Interviewer: Which surface of the target does this nanobody cover?

Designer: A patch where a strand lies beside helices on a DUF1149 family protein from Lacticaseibacillus. The structures are computed, and every effect comes from comparing predicted interfaces, with nothing measured.

Interviewer: Here is the target: MAFKQLSLTVKSFHFDLTPQGGDATQDIQVAMRQVEPNDSTRKAALAQGHMFEVLVPFTIRPAGYGFQVAGEISLFVQTLDYFGAAQDLPQAELAQISQPAIAKIQSLTYDVTRSITGEGVQLNFQPATSR

And the starting nanobody: QVQLVESGGGLAKPGGSLRLSCVATGTVSNINAMGWYRQAPGKDRELVAEITSGGSINYADSVKGRFTISRDDAKNAVYLQMSDLKSEDTAVYYCNIKKPRRVGGLTFEFDYWGQGTRVTVSS

A model of the two together, with the target as the first chain:
Amino acid sequence: MAFKQLSLTVKSFHFDLTPQGGDATQDIQVAMRQVEPNDSTRKAALAQGHMFEVLVPFTIRPAGYGFQVAGEISLFVQTLDYFGAAQDLPQAELAQISQPAIAKIQSLTYDVTRSITGEGVQLNFQPATSR
Amino acid sequence: QVQLVESGGGLAKPGGSLRLSCVATGTVSNINAMGWYRQAPGKDRELVAEITSGGSINYADSVKGRFTISRDDAKNAVYLQMSDLKSEDTAVYYCNIKKPRRVGGLTFEFDYWGQGTRVTVSS
């Protein structure tokens, strides 16, 4: 099953210094909603598949650092030859659909920490429960 | 899997009342929010009312003071009491829940929809 990214928008991004030694947080959520565009060009594209808005709110305070980032990323994606609900997409496709937002969070955090503190931080998102 | 069963739609006169009901069955643990959306002919689906698991309620401006949402957690049910009905309330009303699921180390939130119940307000 295939899909294409139509757009990615950083709706907000916030950086705050925090005291070191506090609790670490990695809260990244993905809300998927089927959407129908209003314009005639995008309406014609619905013959190929469904369009979804993918909202990715996040709050991340990585362990061992003195900062927190938070914000929201919006993706629009279109499935190709798939007309089911978002929850019925295979797990591999759901992970791939969210990956551009994850990469953007990582890129923004690196750039902002490098600019503000002089040393860029590369966030690493690993499932904690699997260890 | 989740199933949503709506009831209570029908024909009403202006100024009248209807009560919509929706019961969620199947895998119904961890529901983040329950609510109602509506879609009138030629218009986009819009939020009418939503109640979160924490008890927060949100109404569309067009229905504030006329509609009341409530939930019964023991039955996994959500209700919409519609009063002082107007012709612009004519629409298909859809029950909605938002439910989380873990995917690849992330928490996804999905919408689940009922089949819809028609409400017609006409003189």

Numbering each chain sequentially, without an antibody scheme, where do they meet?

Designer: Along the binder's CDR3 loop. Its T107 and E109 pair backbone to backbone with the target strand around V30, while its F108 and F110 both lean on the target's helical L94.

Interviewer: What do the binder swaps P100Y and G105Y do?

Designer: The mutant is predicted to bind more tightly and becomes the best design so far. Position 100 has no stable contact either way. G105 only grazes target P127, whereas Y105 lies against target I28, I102, F125, Q126 and P127. Covering that largely hydrophobic patch plausibly helps, though neither swap is isolated.

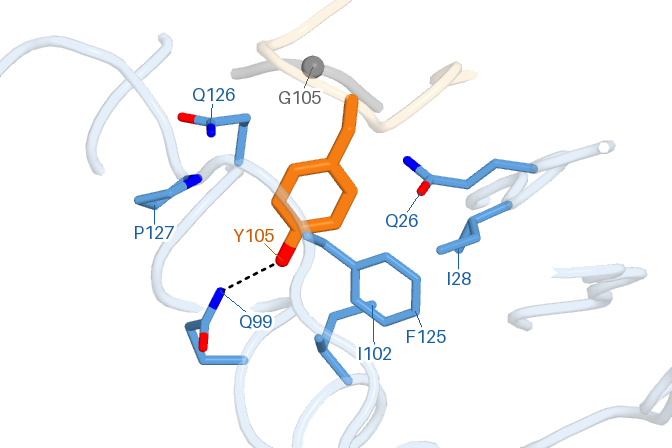
G105Y, with the old residue gray, the new orange, and target residues including I28, I102 and F125 blue. Here and below, any dashes link polar atoms that lie close in one sampled model; the text follows the consensus of the predictions, so the two can differ.

Interviewer: And D111Q with Y112F?

Designer: Predicted binding is about the same, so neither is kept. Position 111 loses only glancing contacts, and F112 rests on target Q87 as the tyrosine does, suggesting the hydroxyl adds little.

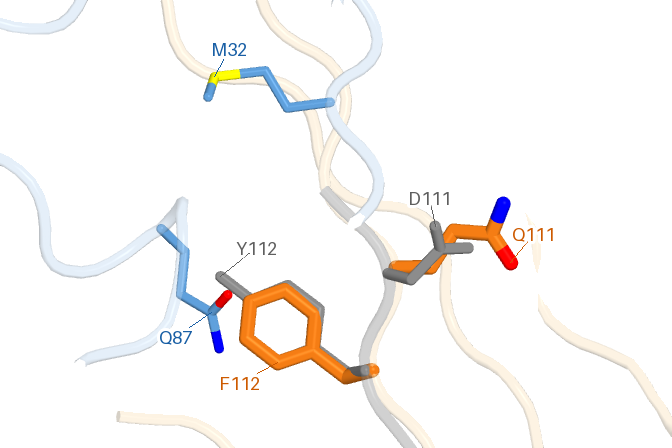
Y112F and D111Q with target M32 and Q87.

Interviewer: What about V103S and F108L?

Designer: This mutant is predicted to bind more weakly and is dropped. S103 adds a hydrogen bond to target Q91. L108 keeps target V30 and L94 but loses M32, so leucine may lack the ring's reach.

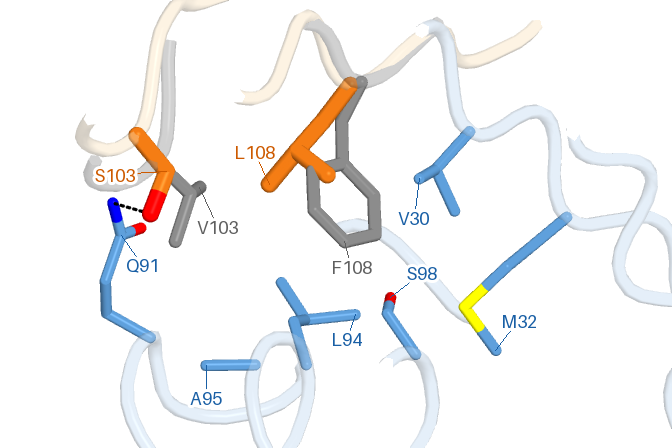
F108L and V103S with target V30, M32, Q91 and L94.

Interviewer: How do R101W and L106T fare?

Designer: Weaker binding is predicted, and both are discarded. Tryptophan forfeits arginine's hydrogen bond to the target's Q87 backbone and finds no lasting partner. T106 keeps target I28 and V30 and adds I102, but binder Y105 loses some packing. Either swap could be responsible.

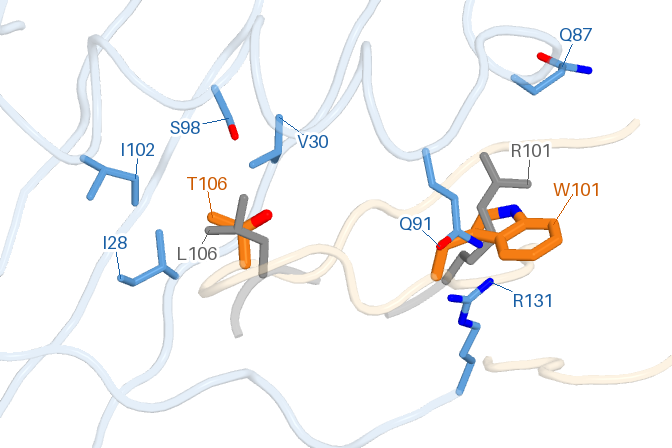
L106T and R101W with target I28, V30, Q87 and I102.

Interviewer: Y105T together with Y112E?

Designer: The pair is predicted to bind far more weakly and is set aside. No reliable bound arrangement emerges, so the new contacts are unknown. The swaps remove one ring from the patch around target F125 and another from target Q87, which may leave too little packing.

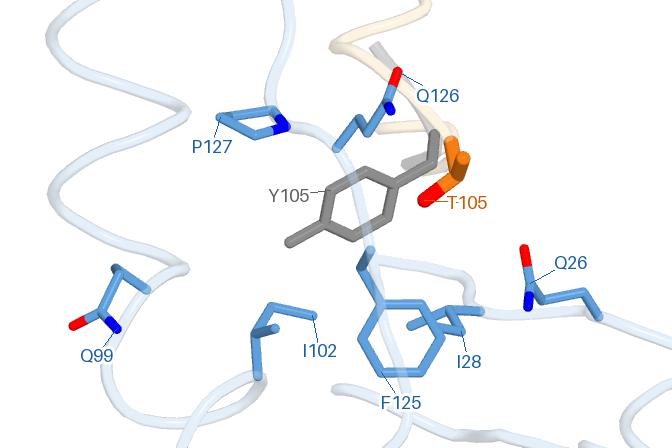
Y105T with target I28, I102, F125 and P127.

Interviewer: What happens with F108T and F110V?

Designer: Predicted binding falls sharply, so both phenylalanines stay. Between them they cover target V30, M32, A86, Q87 and L94. The mutant cannot be placed with confidence, but short, branched side chains probably cannot span that surface.

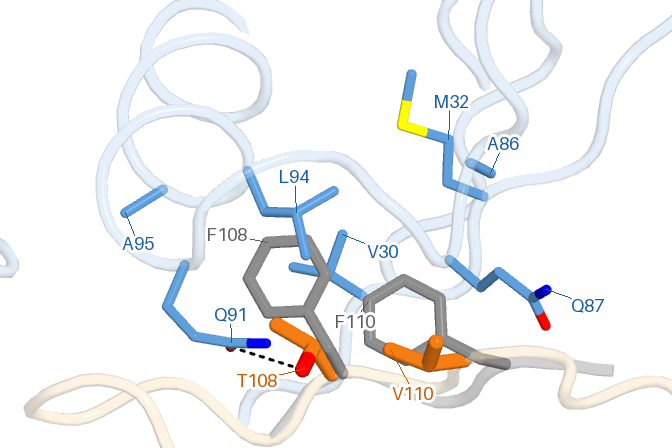
F108T and F110V with target V30, M32, Q87 and L94.

Interviewer: And L106A with E109V?

Designer: This mutant is predicted to bind more tightly, and both swaps carry forward. A106 keeps target I28 while giving up V30, and V109 preserves glutamate's backbone bond to target V30. Elsewhere, binder R101 gains a hydrogen bond to the target's L89 backbone, and binder R102 reaches target Q91 and A128. The benefit may come from the loop settling differently.

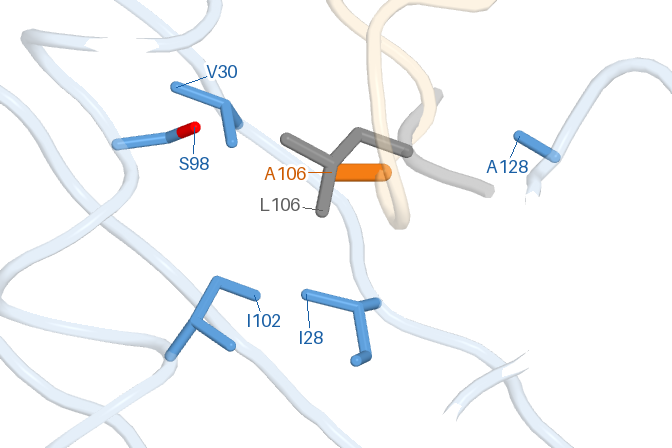
L106A with target I28, V30 and I102.

Interviewer: What do Y105F and T107V change?

Designer: Predicted binding is essentially level, and the best design so far stands. F105 still meets target I102, F125 and Q126, though not P127, and V107 retains the backbone bonds to target I28 and V30. Neither hydroxyl seems essential in this design.

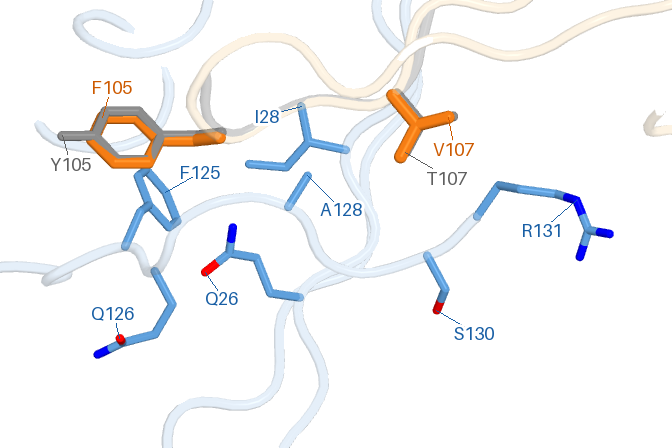
Y105F and T107V with target I28, F125 and Q126.

Interviewer: How about R101K and F108L?

Designer: Together they are predicted to bind much more weakly, and neither stays. R101 bonds to the backbone of target Q87 and L89, and F108 touches target V30, M32, L94 and S98. The mutant has no dependable placement. Lysine keeps the charge but may miss the multiple hydrogen bonds of arginine's forked tip, compounding the loss of the ring.

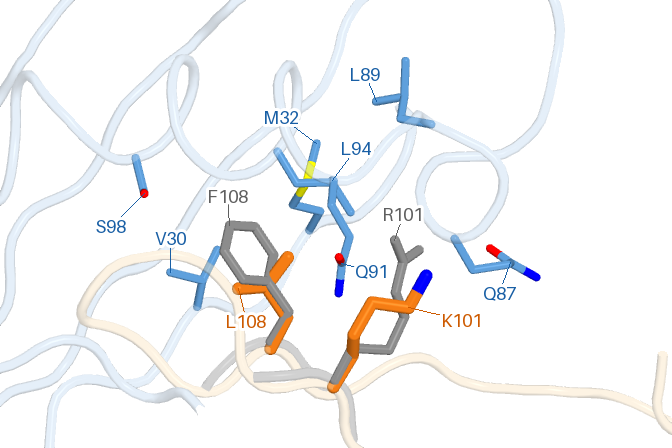
F108L and R101K with target M32, Q87, L89 and L94.

Interviewer: R101S with D111G?

Designer: That mutant is predicted to bind more weakly and is left behind. S101 bonds to target Q91 instead of the backbone of Q87 and L89, and binder R102 loses its own bond to Q91. D111 scarcely meets the target, so I suspect the missing arginine, although glycine could also loosen the loop.

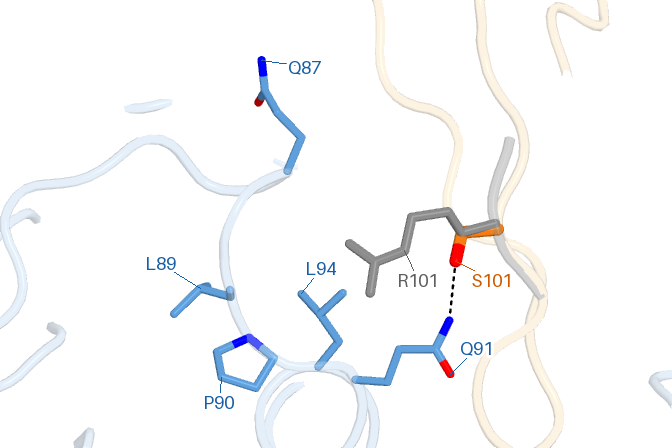
R101S with target Q87, L89 and Q91.

Interviewer: What about N32R, in CDR1, with G104V?

Designer: Tighter binding is predicted, making this the best design so far. Binder N32 has no regular partner, whereas R32 hydrogen-bonds to target Q29 and the R131 backbone, and lies against R131. Arginine's length probably supplies the reach. V104 keeps glycine's backbone bond to target A128, and binder Y100 now meets target R131. The swaps' shares cannot be separated.

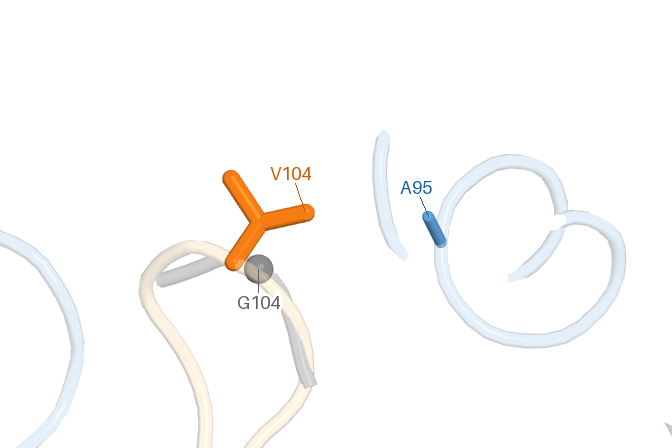
G104V with target A95.

Interviewer: And Y105R with F108I?

Designer: They are predicted to bind far more weakly and are rejected. The new contacts are unknown because no trustworthy complex emerges. Both swaps take rings off hydrophobic surface, around target F125 and V30 respectively, and a charged or smaller replacement probably fits it poorly.

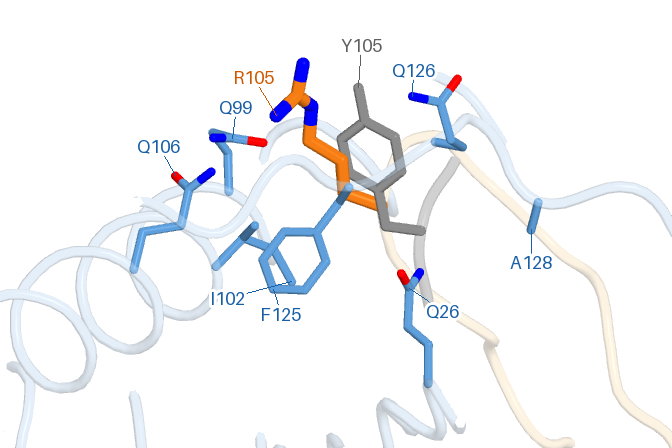
Y105R with target I102, F125 and Q126.

Interviewer: What comes of V109P and F110I?

Designer: A large drop in predicted binding, so neither is adopted. Proline has no backbone amide hydrogen to donate, and although P109 touches target A31, valine's bond to target V30 disappears. I110 merely brushes target Q87, losing A86 and L94. Both strand pairing and helix packing appear to suffer.

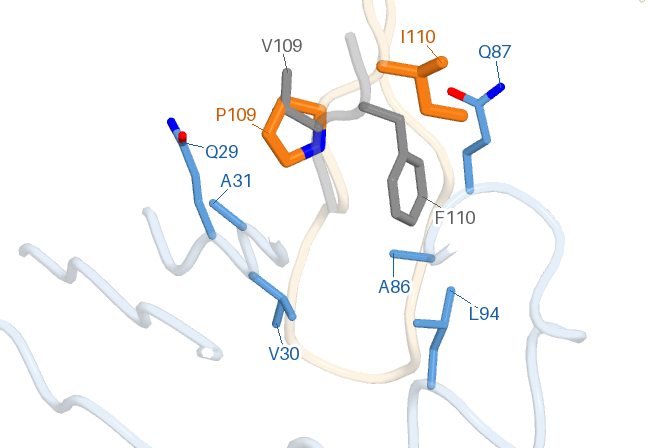
V109P and F110I with target V30, A31, Q87 and L94.

Interviewer: Suppose F110I comes with Y105F instead?

Designer: That mutant is also predicted to bind far more weakly and is dropped. F105 keeps the tyrosine's contacts, but I110 loses target A86 and L94, and binder R32 lets go of target Q29 and R131. Since Y105F appears in an earlier neutral pair, F110I is the likelier cause.

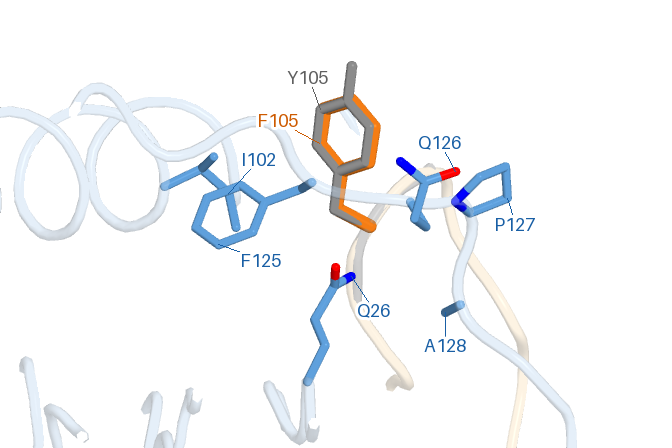
Y105F with target Q26, I102, F125 and Q126.

Interviewer: How do T107S and D111Y do?

Designer: Much weaker binding is predicted, and neither carries forward. In the best design so far, T107 hydrogen-bonds to target S130 and nestles against S130 and R131. Serine retains only the strand pairing, while position 111 skims target Q87 either way. Threonine's methyl may fill space and orient its hydroxyl, though the bulky Y111 could matter too.

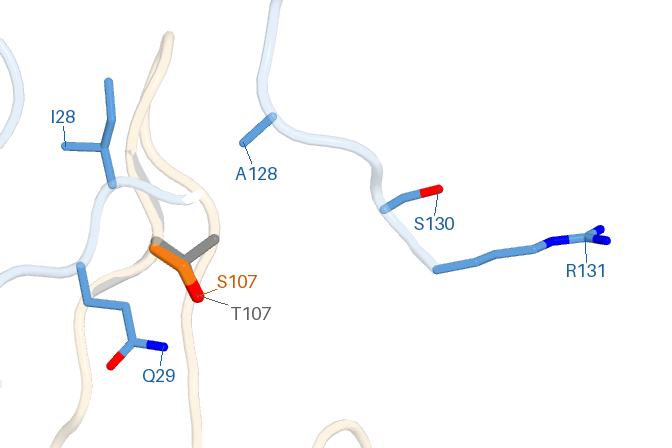
T107S with target I28, S130 and R131.

Interviewer: And T107H with F110H?

Designer: This pair is predicted to bind far more weakly, so it is discarded. H107 keeps the strand pairing but trades target S130 for a bond to the T129 backbone. H110 holds target Q87 but loses A86 and L94, suggesting that a smaller, polar ring suits those nonpolar residues poorly.

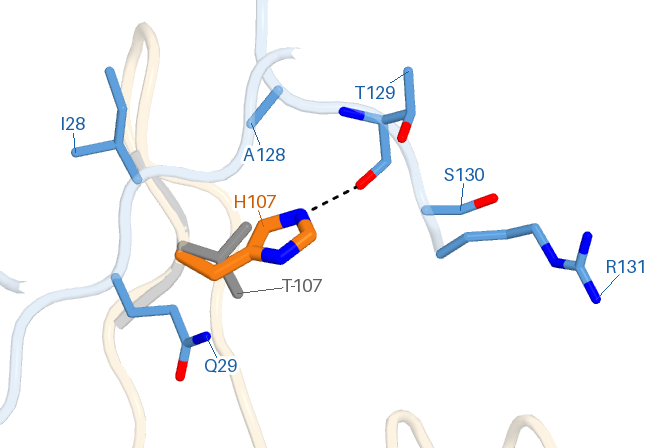
T107H with target I28, T129, S130 and R131.

Interviewer: What about F108D and V109L?

Designer: Predicted binding is far weaker, and neither is kept. The mutant has no credible bound position. Leucine could in principle keep valine's backbone bond to target V30, so suspicion falls on aspartate, which puts a charge where phenylalanine meets target V30, M32 and L94.

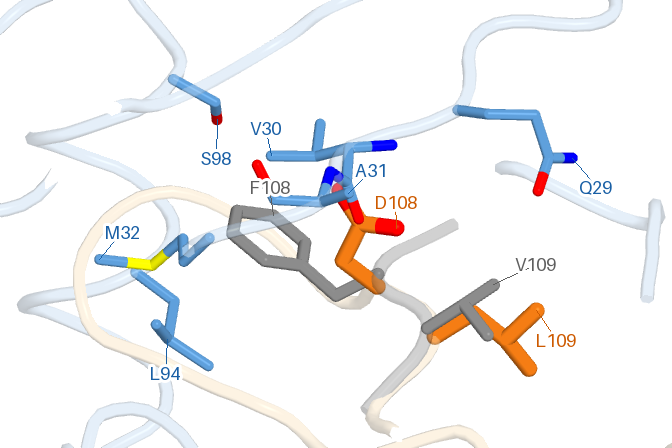
F108D and V109L, laid onto the earlier design's pose, with target V30, M32 and L94.

Interviewer: Which design is best overall?

Designer: The one carrying N32R, P100Y, G104V, G105Y, L106A and E109V. It is predicted to bind far more tightly than the start, with a confidently modelled interface.

Its sequence is: QVQLVESGGGLAKPGGSLRLSCVATGTVSNIRAMGWYRQAPGKDRELVAEITSGGSINYADSVKGRFTISRDDAKNAVYLQMSDLKSEDTAVYYCNIKKYRRVVYATFVFDYWGQGTRVTVSS

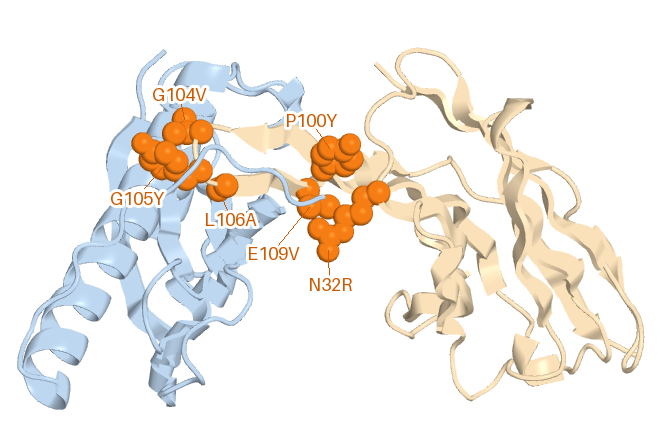
The final complex, target pale blue and binder pale orange, with side chains that differ from the start as orange spheres.

Interviewer: So what does this target want from a binder?

Designer: The predictions favor a CDR3 whose backbone at 107 and 109 pairs with target I28 and V30, flanked by aromatic rings. That means tyrosine or phenylalanine at 105 for target I102 and F125, and phenylalanines at 108 and 110 around target L94. They also favor threonine at 107 beside target S130, arginine at 101 for the backbone of target Q87 and L89, and arginine at 32 for target Q29 and R131. Binder position 106 can be small.

Because the swaps come in pairs, these preferences are inferences. The predictions argue against shrinking the rings at 105, 108 and 110 or replacing them with polar or charged side chains, giving up arginine at 101, and putting proline into the paired strand.